The target is an iron chaperone from Shewanella algae: MSNSDLKSSEVDDYISAQSADVRKVLEELRSVIWKSAPYICELMNYNIPAFALVEGGKREKQIMIAGYKKHVGFYPHPDVIEEFKNSYRASNTQKVLFNFL

The starting binder is an antibody Fv: VH: QVQLQQSGSEMARPGASVKLPCKASGDFDFRHNIHWVKQRHGHGPEWIGNIYPAASYVNYAEKFKNKVTLTVDRSSRTVYMHLSRLTSEDSAVYYCTRLSFYLGRHYWGQGTSLTVSS VL: DILMTQTPLSLPVSLGDQASISCRSSQNLTQGGDEDFLEWYLQRPGQSPKLLIYKASDRASGVPDRFSGSGSGTDFTLKISRVEAEDLGIYYCFQSLQPPITFGGGTKLEIK

The site includes the target's helical stretch around S9, E10, D13 and Y14, the strand from C41 to N45, and the loop carrying Y46 and N47. VH covers the helix and strand, and both VH and VL meet the loop. Numbering is sequential along each chain, and residues without a VH or VL label belong to the target. Structures and outcomes alike are computed, not measured, with each swap's effect inferred from a predicted interface.

Step 1: VH A55→T and VH L99→F

Bearing these swaps, the binder is predicted to bind far less strongly than the starting design, our baseline. VH A55 in CDR-H2 only grazes C41, and VH L99 in CDR-H3 grazes E10. Both replacements are bulkier, so crowding is possible, but the variant has no reliable placement to inspect.

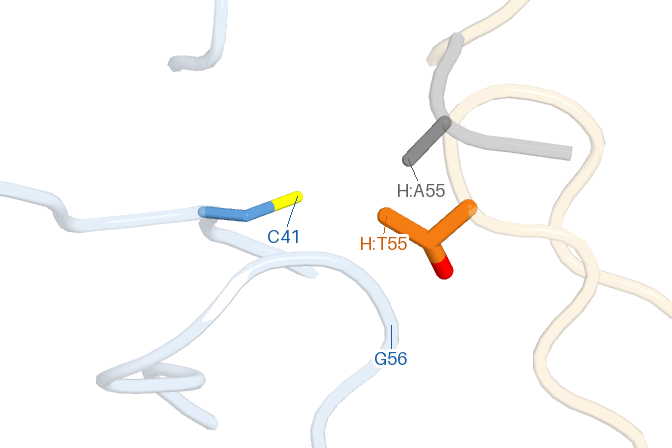
VH A55→T near target C41 and G56, with the old side chain gray, the new one orange and target residues blue. Only one of the repeated predictions is pictured each time, with dashes for its possible hydrogen bonds; the description keeps to bonds found in a majority of the models.

Step 2: VL P99→T

Predicted binding after VL P99→T is weaker. The CDR-L3 proline rests against Y46, whereas threonine makes no lasting contact, and VH H35, VH W47 and VH F101 lose Y46 too. Proline's rigid ring may help shape the seat for that tyrosine.

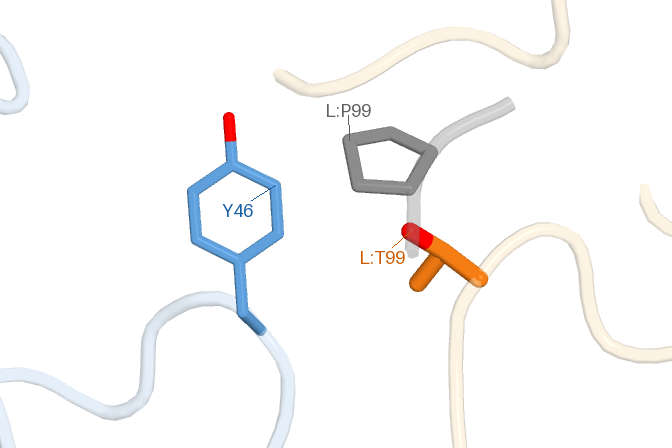
VL P99→T near target Y46.

Step 3: VH R31→K and VH L99→Y

Owing to this pair, the modelled complex weakens. In CDR-H1, lysine trades arginine's hydrogen bonds to the D5 and K7 backbone for one to S4, while VH Y99 still only brushes E10. New bonds form along the helix, but the same three VH residues let go of Y46. Neither swap can be singled out.

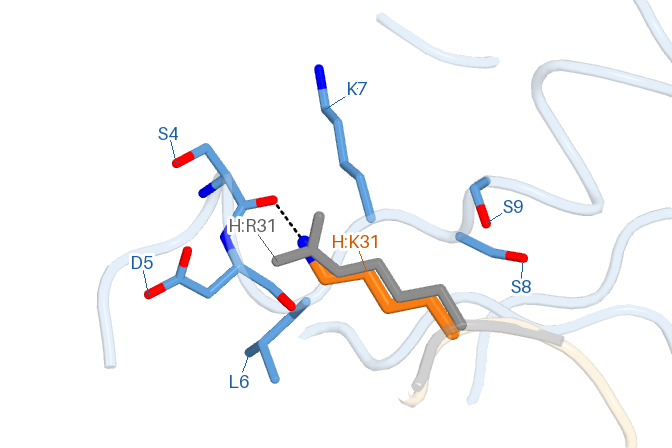
VH R31→K beside target S4 through S9.

Step 4: VH Y102→F

The binder bearing VH Y102→F is predicted to perform like the baseline, which stays. This CDR-H3 ring still lies against Y14 and Q18, but without its hydroxyl it cannot hydrogen-bond to Q18. That bond appears dispensable here.

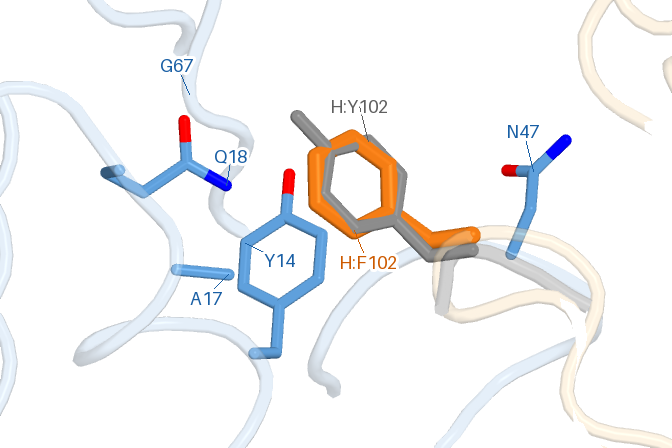
VH Y102→F with target Y14, A17 and Q18.

Step 5: VH R31→F

Predicted affinity for the VH R31→F variant goes down. Phenylalanine keeps only the packing against D5, losing the hydrogen bonds to D5, K7 and S8, and the binder shifts on the target. A ring with no hydrogen-bond donors seems poorly suited to this polar stretch.

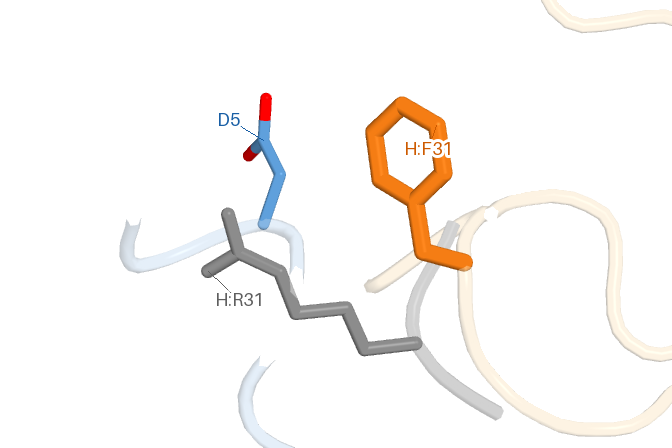
VH R31→F near target D5, with the old binder laid onto the new pose.

Step 6: VH F101→A

With VH F101→A, the binder is expected to hold the target less strongly. The CDR-H3 phenylalanine leans on Y46, while alanine merely brushes N47, and VH W47 also loses Y46. Removing the ring probably leaves that tyrosine less well covered.

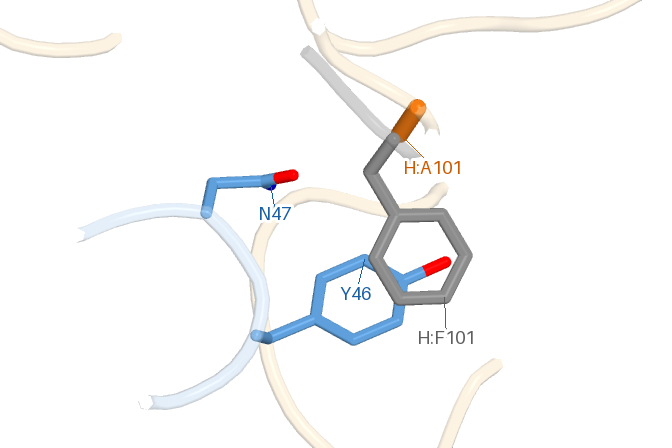
VH F101→A near target Y46 and N47.

Step 7: VH H32→Y

Computed binding after VH H32→Y is stronger, making this the new baseline. The CDR-H1 histidine touches only E10. Tyrosine spreads across S9, E10 and D13 and hydrogen-bonds to D13, while VH R31 gains a main-chain bond to S9. A longer ring tipped with a donor appears to suit this acidic helix face.

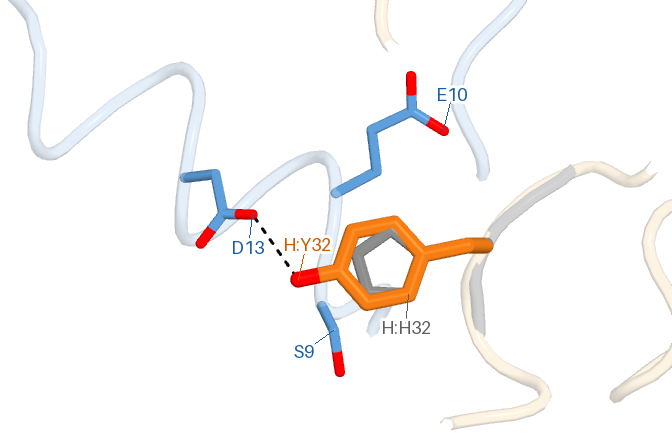
VH H32→Y against target S9, E10 and D13.

Step 8: VH R31→Q, VH S100→R and VL P99→L

These three swaps weaken the predicted complex. VH Q31 bonds to the backbone of S4, D5 and K7 but gives up S8. In CDR-H3, VH R100 forms a salt bridge with D13 where serine only skimmed E10. VL L99 loses Y46, as threonine did, and bonds to M44 and K58 disappear elsewhere. The salt bridge evidently does not compensate, though the blame cannot be divided.

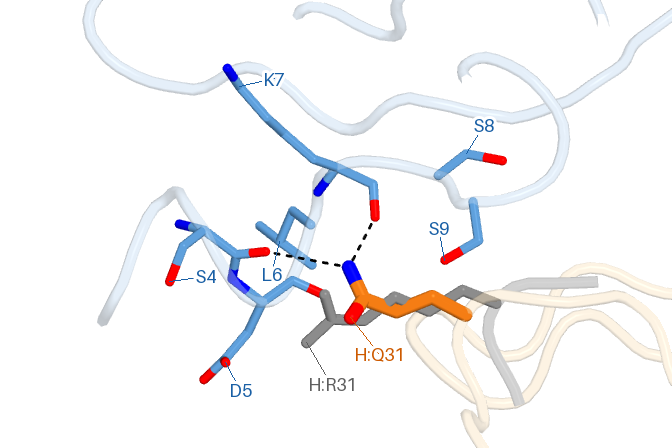
VH R31→Q beside target S4 through S9.

Step 9: VH D29→Q and VL Q31→V

The binder bearing this pair falls far below the baseline in the prediction. VH D29 in CDR-H1 hydrogen-bonds to S9, a contact glutamine does not keep. In CDR-L1, valine retains the packing against Y68 but cannot replace VL Q31's bond to N47. Either loss, or both, could be responsible.

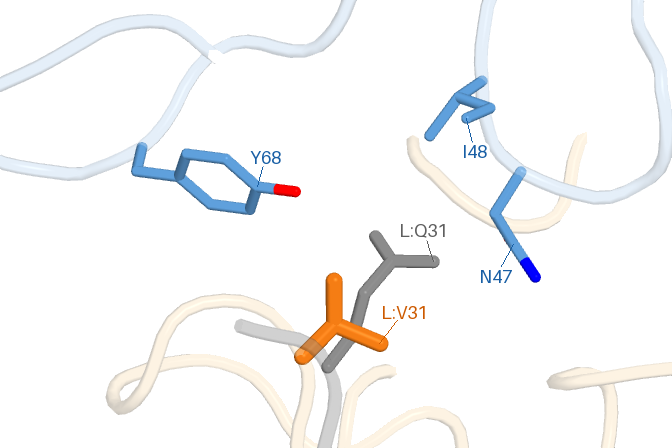
VL Q31→V near target N47, I48 and Y68.

Step 10: VL Q31→N

Predicted affinity for the VL Q31→N variant stays about the same, and the swap is not kept. The shorter amide still bonds to N47 but leaves Y68, and VL D34 loses its backbone bond to K69. Those two contacts seem to contribute little.

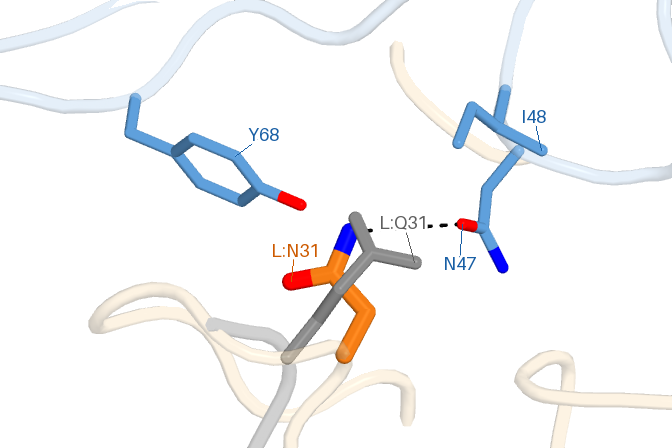
VL Q31→N near target N47, I48 and Y68.

Step 11: VL L97→M

Bearing VL L97→M, the binder is modelled to bind with essentially unchanged strength, so the baseline stands. Both hydrophobic side chains make only glancing contact with N47 from CDR-L3, which probably leaves little to gain or lose.

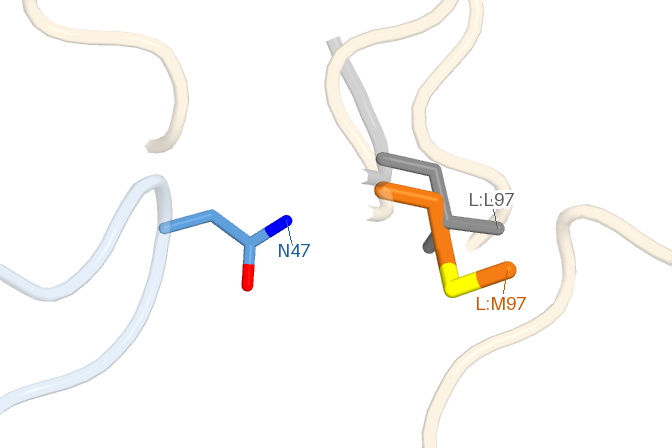
VL L97→M near target N47.

Step 12: VH F101→R and VL L97→Y

Expected binding after these swaps is weaker. VH R101 abandons Y46 to hydrogen-bond with N47, which VL Y97 also reaches through its backbone. Meanwhile VH W47 loses Y46, VL Q31 loses its bond to N47, and VH Y102 its bond to Q18. The retreat from Y46 recalls step 6, although the second swap may contribute.

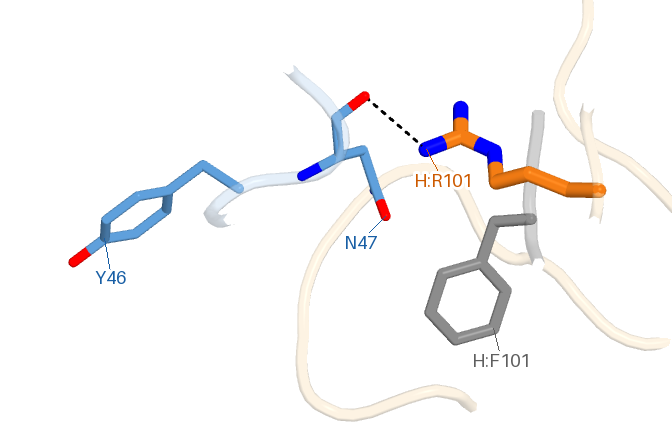
VH F101→R near target Y46 and N47.

Step 13: VH Y52→R, VH S100→F and VL S96→M

Owing to this trio, the computed complex weakens sharply. VH Y52 in CDR-H2 covers C41 and L43, whereas arginine bonds to the backbone of D5, K7 and E42. VH F100 adds packing on E10, D13 and Y14, and VL M96 keeps its main-chain bond to N47. Uncovering the hydrophobic patch is a plausible cost, but no swap is isolated.

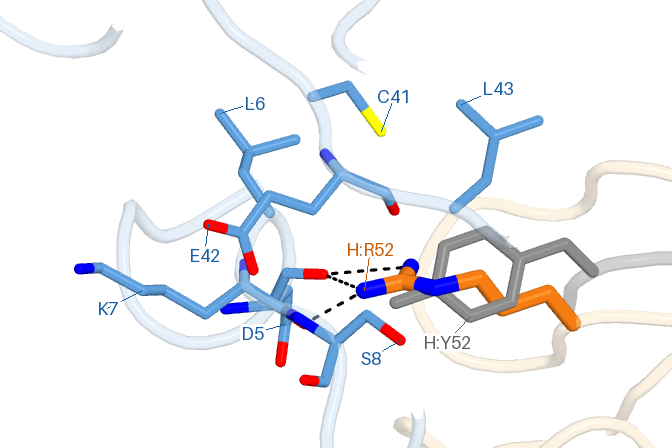
VH Y52→R with target D5 through S8 and C41 through L43.

Step 14: VH N33→A and VH L103→F

The binder bearing both swaps is predicted to outperform the baseline, and replaces it. In CDR-H1, VH A33 gives up asparagine's bond to the M44 backbone and bonds to E10 through its main chain. VH Y52 now bonds to both M44 and E10, perhaps using the vacated room. In CDR-H3, VH F103 extends leucine's contact with D13 to Y14 and A17. The gain comes despite VH W47 and VH F101 leaving Y46, so those contacts are not always needed.

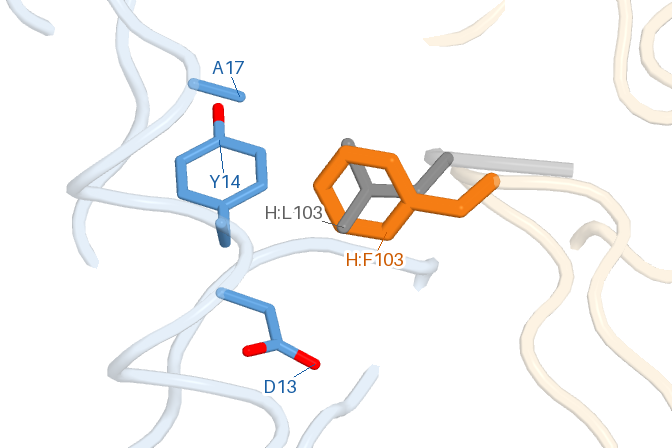
VH L103→F against target D13, Y14 and A17.

Step 15: VH R31→L, VH F103→V and VL L97→D

Predicted affinity for this variant drops steeply. The swaps remove the arginine beside S8 and S9, shrink the side chain covering D13, Y14 and A17, and put a charge near N47. The binder has no dependable placement, so contacts cannot tell us which matters.

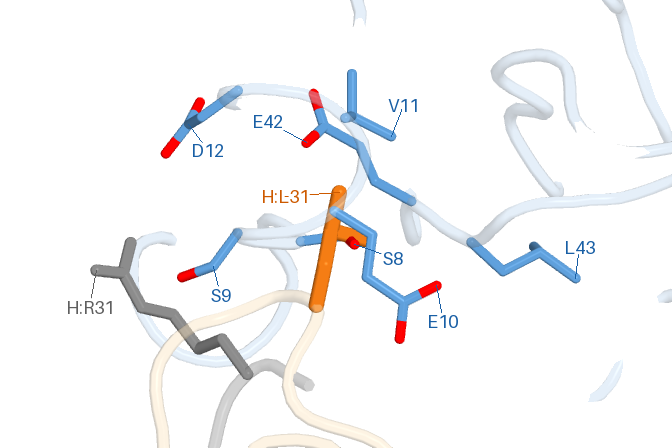
VH R31→L near target S8 through D12, E42 and L43, with the variant laid onto the earlier design's pose.

Step 16: VH F103→L, VL Q31→N and VL F37→I

Bearing these swaps, the binder is predicted to bind more strongly, and it becomes the baseline. VH L103 again touches only D13, while VH Y102 takes up A17 and bonds to Q18. VL N31 leaves glutamine's contact with I48 and just brushes Y68. VL I37 in CDR-L1 rests on N47 as phenylalanine did, and VL P99 regains Y46. Smaller side chains may let the loops settle, but the credit cannot be assigned, and VL Q31→N alone was neutral on an earlier baseline.

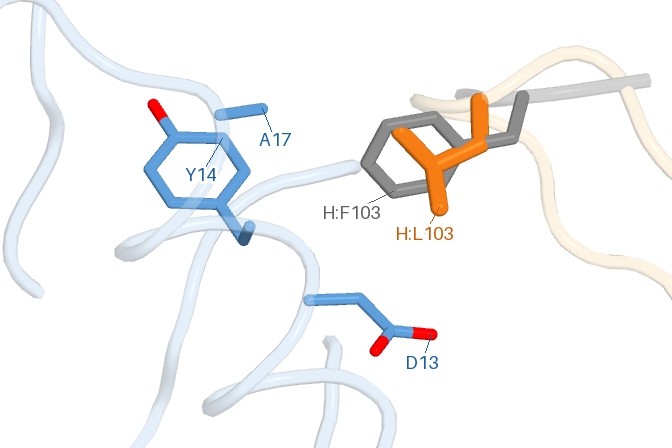
VH F103→L against target D13, Y14 and A17.

Step 17: VL Q98→S

Modelled binding after VL Q98→S is about the same, and the swap is not kept. Both residues sit against Y46 from CDR-L3, so glutamine's extra length seems unnecessary.

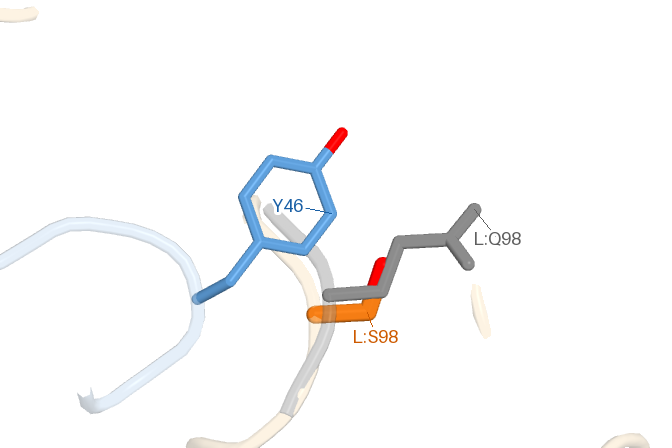
VL Q98→S near target Y46.

The best design

The step 16 design is the best overall, with a confidently modelled interface and predicted binding far better than at the start. It carries VH H32→Y, VH N33→A, VL Q31→N and VL F37→I: VH: QVQLQQSGSEMARPGASVKLPCKASGDFDFRYAIHWVKQRHGHGPEWIGNIYPAASYVNYAEKFKNKVTLTVDRSSRTVYMHLSRLTSEDSAVYYCTRLSFYLGRHYWGQGTSLTVSS VL: DILMTQTPLSLPVSLGDQASISCRSSQNLTNGGDEDILEWYLQRPGQSPKLLIYKASDRASGVPDRFSGSGSGTDFTLKISRVEAEDLGIYYCFQSLQPPITFGGGTKLEIK

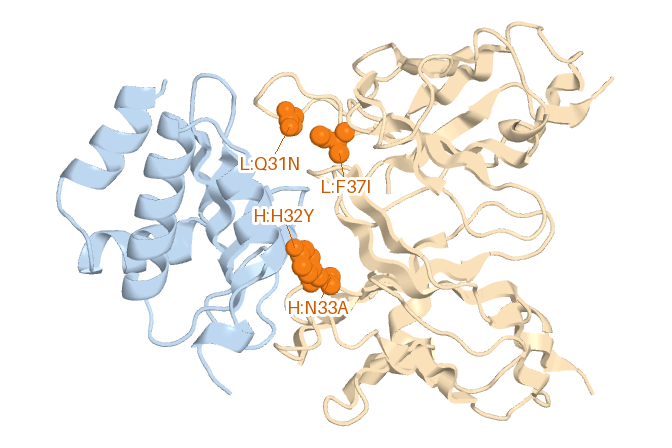
The whole final complex, with the target pale blue, the binder pale orange and side chains that differ from the start as orange spheres.

What the target wants

Along the helix, the predictions favor tyrosine at VH 32, covering S9 and E10 and bonding to D13, the only gain traced to a single swap. They favor keeping VH D29 and VH R31 by S9. Every variant replacing that arginine fares worse, though only phenylalanine is tested alone. An aromatic ring at VH 102 suits Y14, with its hydroxyl optional, and leucine suffices at VH 103.

At the strand, the favored arrangement has VH Y52 bridging E10, L43 and M44 beside a small VH A33, with the untested VH Y57 covering C41 and L43. At the loop, the predictions favor VL P99 against Y46 and accommodate VL I37 against N47. They also favor keeping VH F101, although its final contacts do not explain why. VL 97 tolerates methionine, and VL 98 serine.

The predictions argue against a hydrophobic ring at VH 31, stripping VH 101 to alanine, and replacing VL P99. Bulkier residues at VH 55, 99 and 100 also warrant caution, though they appear only in combined swaps. Extra hydrogen bonds or a salt bridge are no guarantee, since several variants gain them and are still predicted to bind more weakly.